Designing a minibinder against a CENP-V/GFA domain-containing protein: substitutions and what they do

The target is the CENP-V/GFA domain-containing protein from Rhodobium.

Target sequence: MADEVFCEGGCHCGNVRYRMLKKPLIVHACHCHQCQCISGSAFVMNALVEADAVELTSGTVSSFHFPGTCHTAFFCPDCATHVWSTYTGGRLSACRFVRVGTLDDPDLAPPDVHIFTSSKQAWVPIPEGVPQFPEFYRHKDVWSAESLARMEPYWQRARAGGTA

Starting binder, 67 residues: GLEEEIKKLLDKLKQAAQALVETISDDEDIVFKILDLFQNELRKFNIFFYMDAYEKIFDFIDKIRKQ

The predicted pose of the binder on its target:
Amino acid sequence: MADEVFCEGGCHCGNVRYRMLKKPLIVHACHCHQCQCISGSAFVMNALVEADAVELTSGTVSSFHFPGTCHTAFFCPDCATHVWSTYTGGRLSACRFVRVGTLDDPDLAPPDVHIFTSSKQAWVPIPEGVPQFPEFYRHKDVWSAESLARMEPYWQRARAGGTA
Amino acid sequence: GLEEEIKKLLDKLKQAAQALVETISDDEDIVFKILDLFQNELRKFNIFFYMDAYEKIFDFIDKIRKQ
């Protein structure tokens, strides 16, 4: 247990503290319009891990489901810091989308890919050599063999149980 | 209304999944084929429904394969 902590993070006010138990499966810089709107920023950074690889160590989180979407935000009730998201249904339901900006050391999670660049703000440069996609991508084409192997049991469980 | 149009789009996505499950075995290939086929319709709903459609198509495929 203790030898598998990758990093720690939390909200701005210190009420919410969490541990990420594993290195990210992948880190997204997402340029979609929803991400721009809900963050008030040019893009958001999400580190994806298995749903059970994030442990709340102090405080409580509240949640808000964005109407008409599969997206639920989890945030500190005291300071409104958005610490992670979940998506219902499909393969993304087995993941937790941790906001990189809430890590104690965000430099541990630089973006592996830029997604939804079709709505990227024009002034934002994307470094040469970093993959970018106008929308999304096939996991088999982008994720490392290690990340795919980590998620295969979760995807098999979701299929066997019939729900997300 | 907007809710009615979303229901109609979701029905079309489901029908496409039904048709493709019998001939394509890789679920991601099915999902992306459907998303490409309906790209223009998805854009009419403020194009960022893309991730929501992505999730729902997987759910449709899973339910169809369990029948």
């Amino acid at each position: 247990m203790a030898d598998e902590v990758f990093c720690e993070g939390g909200c701005h006010c210190g009420n919410v503290r969490y541990r990420m138990l594993k290195k990210p499966l992948i880190v997204h810089a997402c340029h979609c319009h929803q991400c721009q709107c809900i963050s008030g920023s040019a893009f958001v950074m999400n580190a994806l891990v298995e749903a059970d690889a994030v442990e709340l160590t102090s405080g409580t989180v509240s949640s808000f489901h964005f109407p008409g979407t599969c997206h639920t935000a989890f945030f500190c009730p005291d300071c409104a810091t958005h610490v992670w998201s979940t998506y219902t249904g499909g393969r993304l339901s087995a993941c937790r989308f941790v906001r990189v900006g809430t890590l104690d050391d965000p430099d541990l999670a630089p973006p592996d890919v830029h997604i939804f660049t079709s709505s990227k703000q024009a002034w934002v440069p994307i470094p040469e050599g970093v993959p970018q996609f106008p929308e999304f991508y096939r996991h088999k084409d982008v994720w490392s063999a290690e990340s795919l192997a980590r998620m295969e049991p979760y995807w098999q469980r979701a299929r066997a149980g019939g729900t997300a | 209304g907007l809710e009615e149009e979303i229901k109609k789009l979701l029905d079309k996505l489901k029908q496409a999944a039904q048709a493709l499950v019998e001939t394509i075995s890789d679920d991601e290939d099915i999902v992306f084929k459907i998303l490409d086929l309906f790209q223009n319709e998805l854009r009419k709903f403020n194009i960022f429904f893309y991730m929501d459609a992505y999730e729902k198509i997987f759910d449709f495929i899973d339910k169809i394969r369990k029948q």

Every structure and every outcome below comes out of a computer model; nothing here has been measured at the bench.

The first candidate carries Phe48→Met, in the binder's helix 3. It scores about level with the starting design, which stays the current lead. Phe48 only grazes the target's Gln34, while Met48 rests against it more fully. Elsewhere, the binder's Tyr50 loses its contact with the target's Phe136. Both side chains are hydrophobic and fairly large, which probably explains why so little changes.

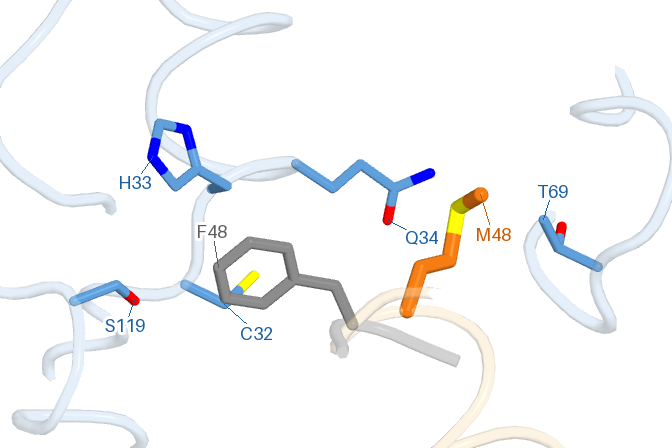
Close-up of Phe48→Met near target residues Cys32, His33, Gln34, Thr69 and Ser119, with the old side chain in gray, the new one in orange and the target in blue. These views use one predicted model apiece and draw its polar contacts as dashes; a bond that most other predictions lack is treated as absent in the text.

The next candidate combines Asp26→Glu, in a loop, with Glu28→Thr, at the start of helix 2. It is inferior by the score, and the lead stays. In the lead, Asp26 forms a salt bridge with the target's Lys140. Glu28 forms one with Arg91, lies against Arg138 and His139, and hydrogen-bonds to both the backbone and the side chain of His139. With both changes in, the model can't place the binder reliably. Thr has no charge to offer Arg91, which may matter, but the pair isn't separated.

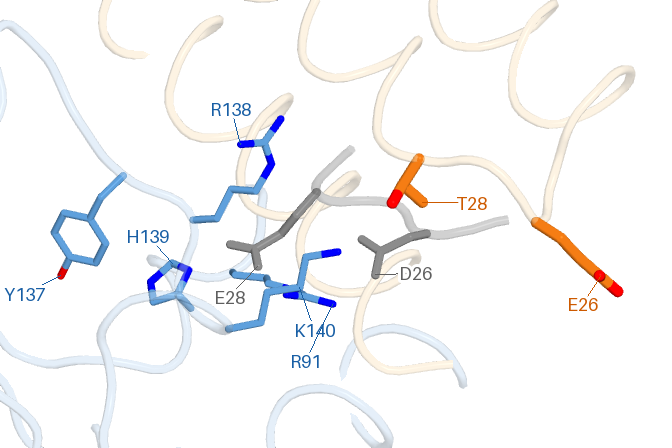
Close-up of Glu28→Thr and Asp26→Glu, with the variant laid onto the earlier design's pose, near target residues Arg91, Arg138, His139 and Lys140.

Glu55→Trp, in helix 3, comes next. By the score it is neither superior nor inferior to the current lead, which is kept. Glu55 touches the target's Gly89 and Leu92 and hydrogen-bonds to the backbone of Gly90 and Leu92. Trp55 keeps only the Leu92 contact. Phe48 gains Thr69, while Tyr50 loses Phe136 and Met51 loses Leu92. Trp's large hydrophobic surface perhaps makes up for the lost hydrogen bonds.

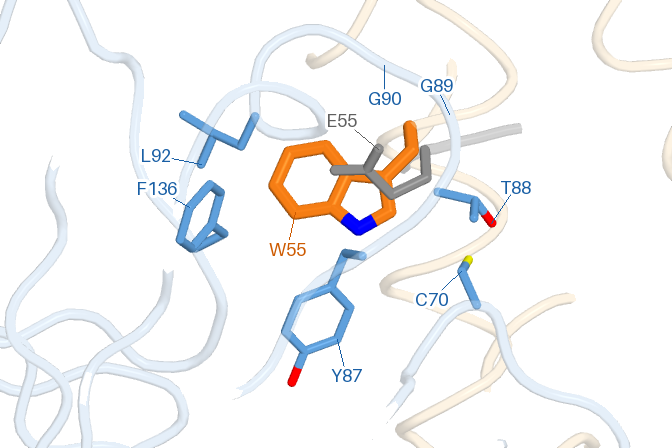
Close-up of Glu55→Trp near target residues Gly89, Gly90, Leu92 and Phe136.

Another candidate makes a single substitution further along helix 3, Phe58→Gln. It is inferior by the score, so the current lead stands. Phe58 lies against the target's Gly90 and Arg91. With Gln there, the predicted complex is no longer trustworthy, so there are no new contacts to read. A likely reason is that Gln is polar and lacks the flat aromatic ring that covers this spot.

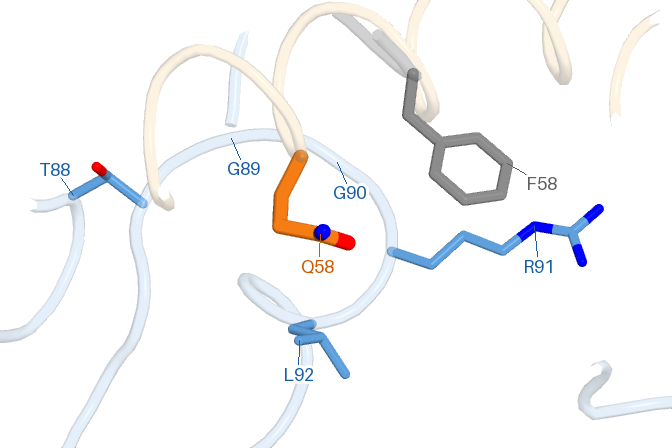
Close-up of Phe58→Gln, with the variant laid onto the earlier design's pose, near target residues Gly89, Gly90 and Arg91.

Position 58 changes again in a candidate that pairs Tyr50→Leu with Phe58→Glu, both in helix 3. This one is also inferior by the score, and the lead is unchanged. Tyr50 sits against the target's Phe116, Glu135 and Phe136, and Phe58 against Gly90 and Arg91. The model doesn't settle on a dependable pose for the double variant. Glu58 could in principle pair with Arg91, but both substitutions remove an aromatic ring, and that may cost more. Which one does the harm can't be told.

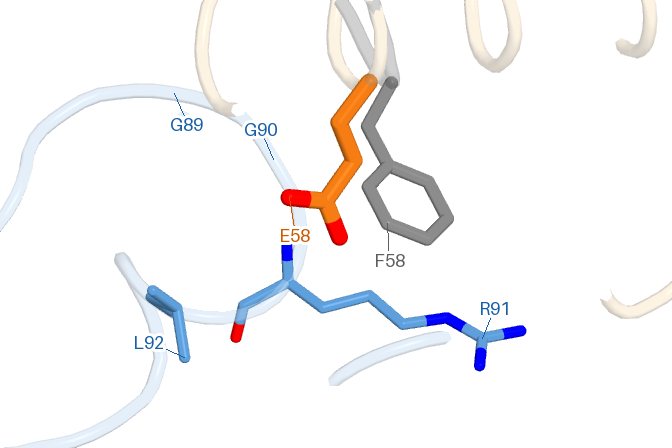
Close-up of Phe58→Glu, with the variant laid onto the earlier design's pose, near target residues Gly90, Arg91 and Leu92.

The next candidate puts Tyr at the same position: Phe58→Tyr. It is superior by the score and becomes the current lead. Tyr58 touches the same two target residues as Phe58 did, Gly90 and Arg91. Meanwhile Tyr50 loses its contact with Phe136, and Met51 loses Leu92. The listed contacts therefore don't explain the gain. Tyr does keep the aromatic ring and adds a polar hydroxyl, which may suit a site beside a charged Arg.

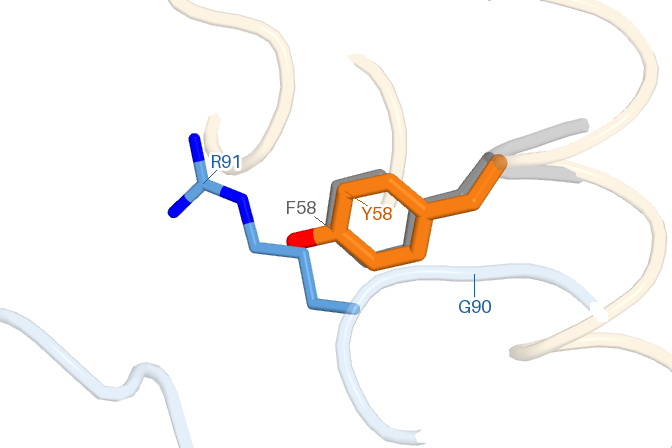
Close-up of Phe58→Tyr near target residues Gly90 and Arg91.

Built on that lead, a candidate joins Ile47→Asp and Glu55→Ala, both in helix 3. It is far superior by the score and takes over as the current lead. Ile47 touches only the target's Phe116. Asp47 touches Cys32, His33 and Phe116, and hydrogen-bonds to the backbone of His33 and to Ser119. Ala55 keeps the contact with Gly89 but gives up those with Cys70 and Leu92, along with a hydrogen bond to the backbone of Gly90. The binder's Gln39 also gains a hydrogen bond to Glu135. The polar partners around Asp47 are a plausible source of the gain, though the two substitutions are never tested apart.

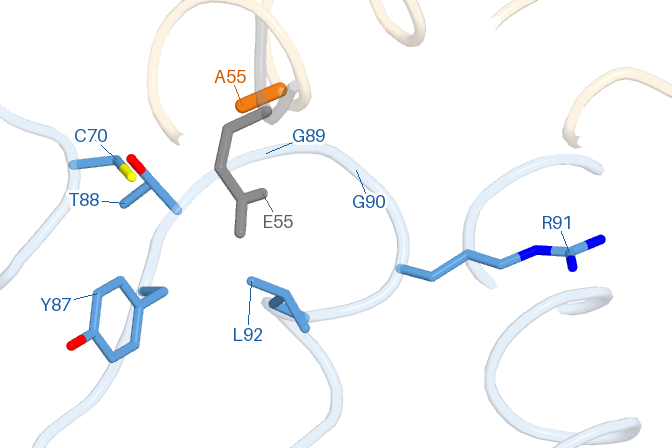
Close-up of Glu55→Ala near target residues Cys70, Gly89, Gly90 and Leu92.

Two helix 2 residues change in the next candidate, Glu28→Lys and Arg43→Ser. It is far inferior by the score, and the lead stays. Glu28 pairs with the target's Arg91, lies against Arg138 and His139, and hydrogen-bonds to His139 and to the backbone of His139 and Lys140. Arg43 forms a salt bridge with Glu135. The model loses confidence in the complex. Lys28 would bring a positive charge toward Arg91, Arg138 and Lys140, where repulsion is likely, while Ser43 has no charge for Glu135. The two effects can't be divided.

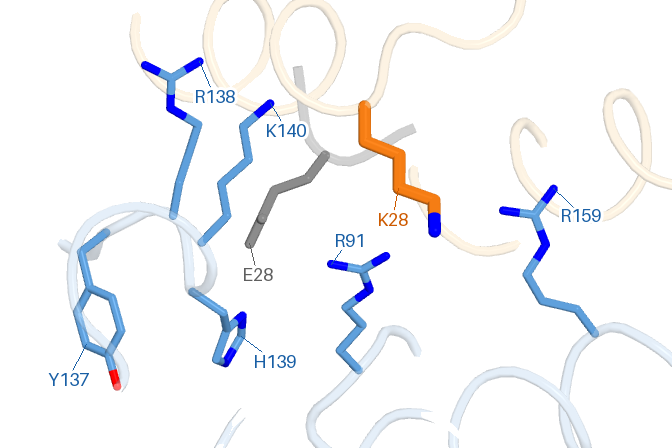
Close-up of Glu28→Lys, with the variant laid onto the earlier design's pose, near target residues Arg91, Arg138, His139 and Lys140.

Tyr50→His and Met51→Asp, neighbors in helix 3, form another candidate. It is far inferior by the score and is dropped. Tyr50 rests against the target's Phe116 and Glu135, and Met51 against Leu92, Phe116 and Phe136. No reliable placement survives the double change. A charged Asp among Leu and Phe side chains is a poor match and may be much of the trouble, but His50 comes with it.

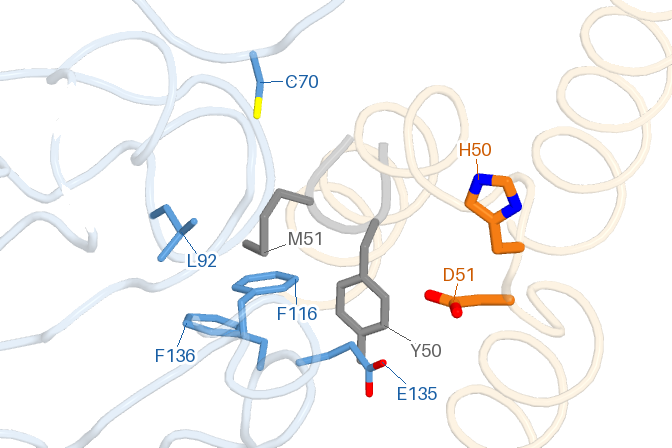
Close-up of Tyr50→His and Met51→Asp, with the variant laid onto the earlier design's pose, near target residues Leu92, Phe116, Glu135 and Phe136.

The next candidate has four substitutions: Gln39→Arg in helix 2, and Met51→Ala, Arg65→Lys and Lys66→Ala in helix 3. It is inferior by the score, and the lead is kept. Arg39 replaces a hydrogen bond to the target's Glu135 with a salt bridge. Asp59 gains a hydrogen bond to the backbone of Gly90, and Asp62 a salt bridge with Arg159. Against that, Ala51 only grazes Leu92 and loses Phe116 and Phe136, and Lys66's light contacts with Arg159 and Gly162 vanish. Residue 65 has no steady contact either way. The small Ala51 is a reasonable suspect, not an isolated one.

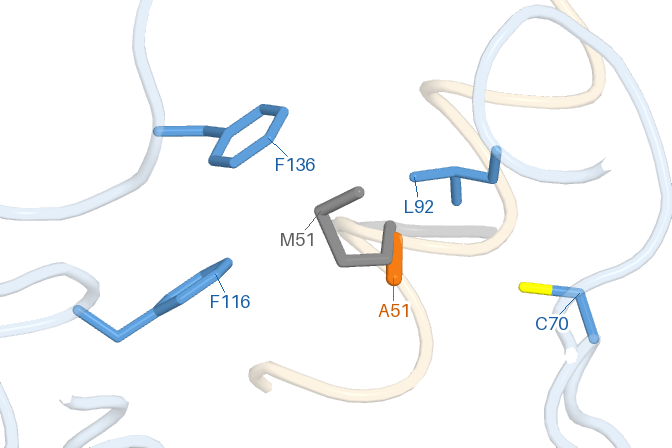
Close-up of Met51→Ala near target residues Leu92, Phe116 and Phe136.

Another four-part candidate carries Asp27→Phe and Arg43→Lys in helix 2, with Phe48→Leu and Lys66→Gly in helix 3. It is far inferior by the score, so nothing is carried forward. In the lead, Asp27 and Lys66 make light contacts with the target's Arg159, and Lys66 also with Gly162. Arg43 pairs with Glu135, and Phe48 sits on Gln34 and Thr69. The variant has no pose worth interpreting. Phe27 does remove a negative charge near Arg159, but the four changes can't be told apart.

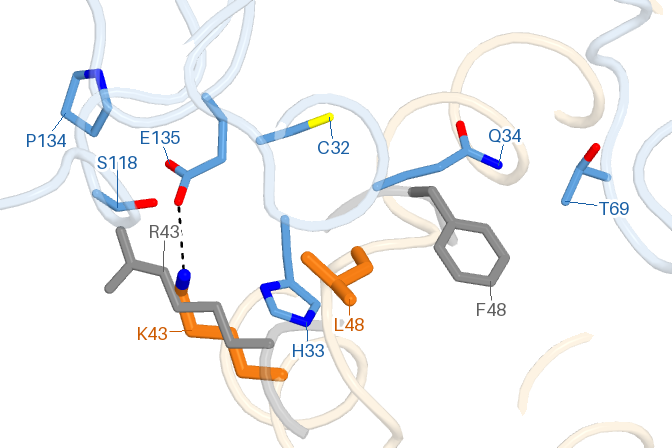
Close-up of Phe48→Leu and Arg43→Lys near target residues Gln34, Thr69, Pro134 and Glu135.

Tyr50→Thr is tried alone next. It is inferior by the score, and the lead holds. The binder shifts on the target: Thr50 now touches Cys32 instead of Phe116 and Glu135. Asp47 loses its contacts with Cys32 and Phe116 and its hydrogen bond to the backbone of His33. New contacts appear, with Asp26 pairing with Arg91, Phe49 reaching Glu135 and Met51 reaching Tyr87. Thr is probably too small to fill the space Tyr occupies.

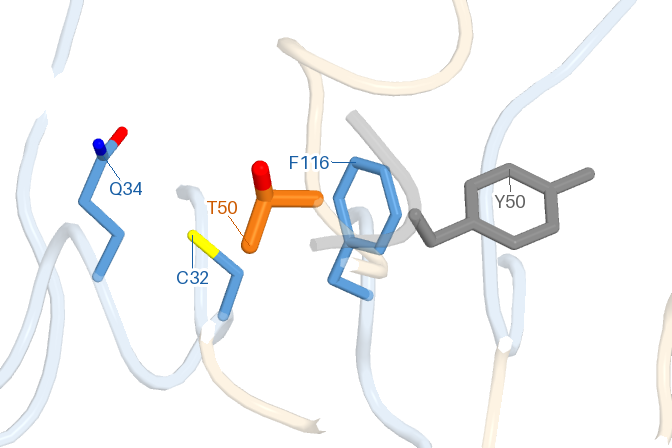
Close-up of Tyr50→Thr, with the old binder laid onto the new pose, near target residues Cys32, Gln34 and Phe116.

The neighboring residue changes in the next candidate, Met51→Ile. It is superior by the score and becomes the current lead. Ile51 keeps the target's Phe116 and Phe136 but gives up Leu92, and Gln39 loses its hydrogen bond to Glu135. Contacts alone don't account for the improvement. What can be said is that Ile is still hydrophobic and large enough to cover both Phe residues.

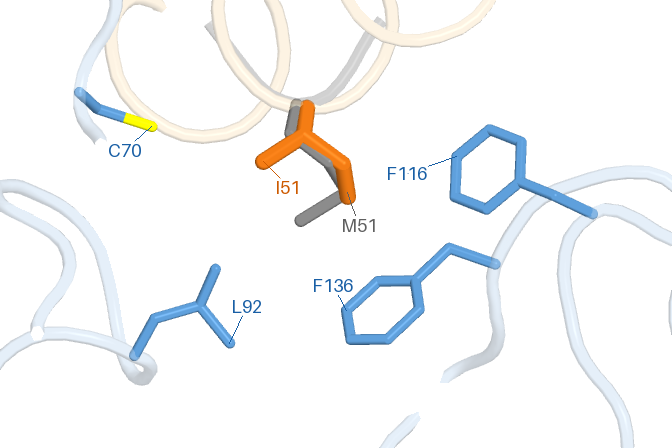
Close-up of Met51→Ile near target residues Leu92, Phe116 and Phe136.

Arg65→Gln, near the end of helix 3, is the next candidate. It is far inferior by the score, and the lead stays. Arg65 has no steady contact with the target, whereas Gln65 brushes Arg159. The only listed loss is Phe48's contact with Tyr87. Nothing here explains so large a drop.

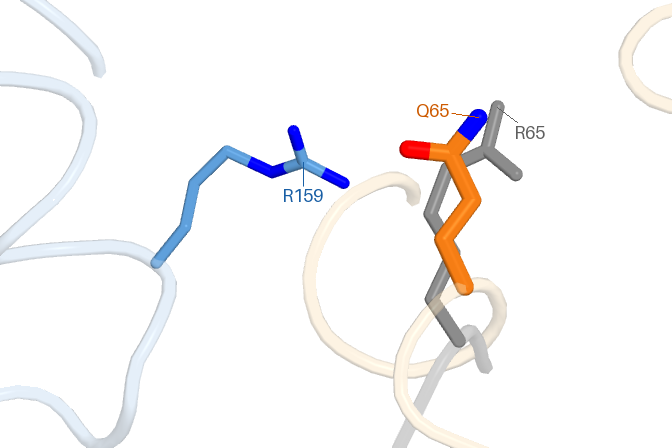
Close-up of Arg65→Gln near target residue Arg159.

A further candidate combines Glu28→Leu and Gln39→Arg in helix 2 with Asp47→Ile and Phe48→Gln in helix 3. It is far inferior by the score and is set aside. It removes Glu28's charge and hydrogen bonds, Asp47's hydrogen bonds to Ser119 and the backbone of His33, and Phe48's broad contact with Gln34, Thr69, Cys70, His71 and Tyr87. Gln39 only skims Glu135 in the lead. The model offers no credible pose. Losing polar partners at 28 and 47 is a likely factor, but no single change can be blamed.

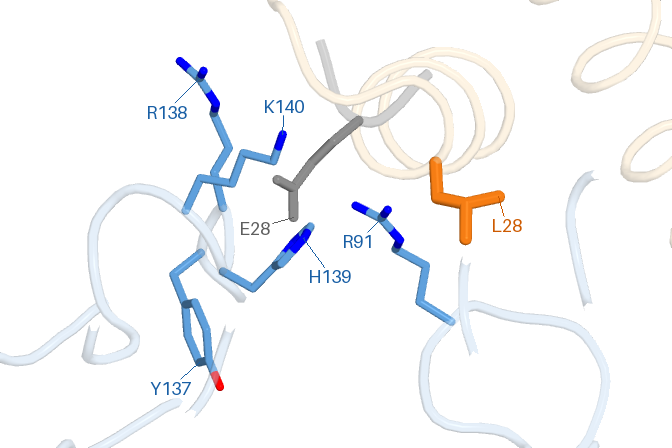
Close-up of Glu28→Leu near target residues Arg91, Arg138, His139 and Lys140.

Next come Glu28→Val and Gln39→Leu in helix 2, with Tyr54→His and Lys66→Arg in helix 3. This candidate is far inferior by the score, and the lead is unchanged. Tyr54 lies against the target's Leu92 and Phe136, while Gln39 and Lys66 make only slight contacts, with Glu135 and with Arg159 and Gly161. The predicted complex falls apart. Val28, like Leu, can't pair with Arg91, which may contribute, but the substitutions arrive together.

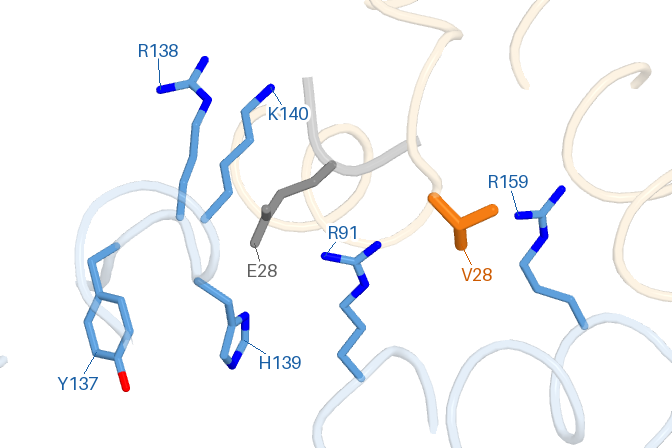
Close-up of Glu28→Val, with the variant laid onto the earlier design's pose, near target residues Arg91, Arg138, His139 and Lys140.

Lys33→Asp, in helix 2, is tested by itself. It is inferior by the score, so the lead stays. Lys33 barely meets the target's Arg138, and Asp33 forms a salt bridge with it. Tyr58 gains a hydrogen bond to Arg91, and Asp59 gains contact with Gly89 and a hydrogen bond to the backbone of Gly90. Phe48, however, loses His71 and Tyr87. On paper the exchange looks favorable, so the contacts don't explain the result.

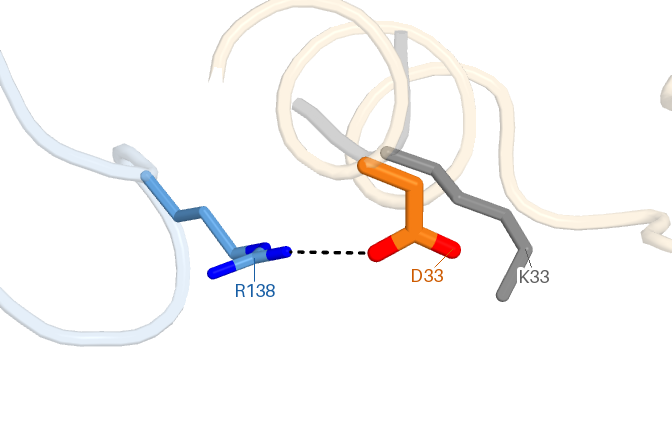
Close-up of Lys33→Asp near target residue Arg138.

Tyr58→Gln returns to a familiar position. It is inferior by the score, and the lead is kept. Gln58 still touches the target's Gly90 and Arg91 and even adds a hydrogen bond to the backbone of Arg91. Ile51 gains Tyr87, and Asp59 a hydrogen bond to the backbone of Gly90. The missing aromatic ring is the likeliest reason that these extras don't help.

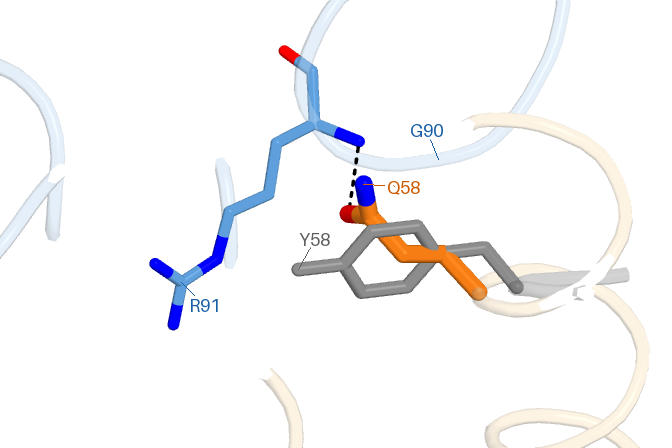
Close-up of Tyr58→Gln near target residues Gly90 and Arg91.

The next candidate joins Lys33→Asp and Gln39→Arg in helix 2 with Tyr54→Met and Asp62→Tyr in helix 3. It is superior by the score and becomes the current lead. Asp33 pairs with the target's Arg138, as does the binder's Asp36, and Arg39 pairs with Glu135. Met54 keeps Tyr54's contacts with Leu92 and Phe136. Tyr62 reaches Ala158 and Arg159, where Asp62 had no steady contact. Asp59 also gains Gly89 and the backbone of Gly90. Added charge pairs and aromatic surface fit the gain, but credit belongs to the group, especially as Lys33→Asp alone is inferior.

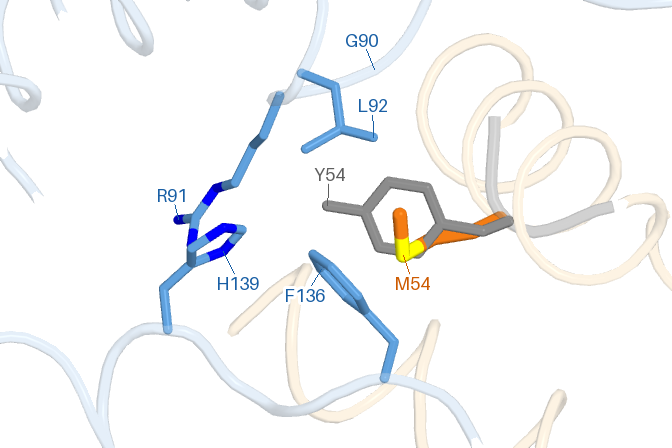
Close-up of Tyr54→Met near target residues Arg91, Leu92, Phe136 and His139.

That last lead is the best design overall, far superior to the starting one by the score, with a confidently predicted interface.

Final binder: GLEEEIKKLLDKLKQAAQALVETISDDEDIVFDILDLFRNELRKFNDFFYIDAMAKIYDFIYKIRKQ

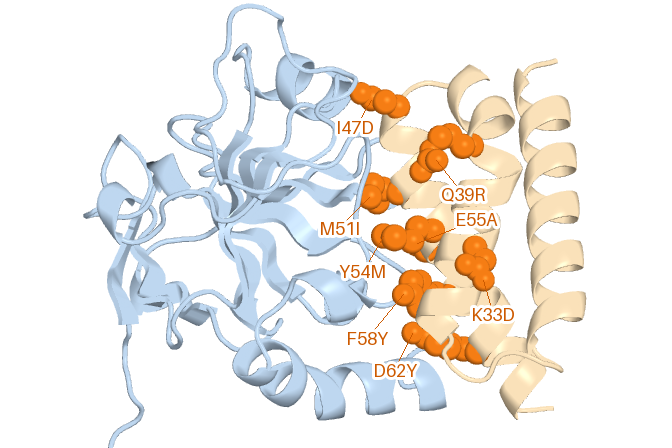
The whole final complex, with the target in pale blue, the binder in pale orange and the side chains that differ from the start as orange spheres.

Taken together, the predictions favor a binder that matches this target's charges at one end and covers its hydrophobic patch in the middle. At position 28 they favor Glu, facing Arg91, Arg138 and His139; Thr, Lys, Leu and Val all appear in inferior candidates, though never alone. Arg43, opposite Glu135, is also best left in place, on similarly shared evidence.

In helix 3, position 50 wants a large aromatic such as Tyr against Phe116: Thr alone is inferior, and Leu and His fall in pairs. Position 51 wants a hydrophobic side chain of some size, with Ile ahead of Met, and Ala and Asp seen only in inferior groups. Position 58 wants an aromatic ring, Tyr over Phe, and Gln fails there twice on its own. Asp47 suits the polar pocket of His33 and Ser119, although it arrived together with Ala55. Position 48 tolerates Met as well as Phe.

Avoid placing positive charge near Arg91 and Lys140, or polar and undersized residues against Phe116 and Phe136. Leave Arg65 alone too, even though its contacts don't say why. Finally, an extra salt bridge isn't a guaranteed gain: Asp33 is inferior alone and appears in a superior design only alongside other changes.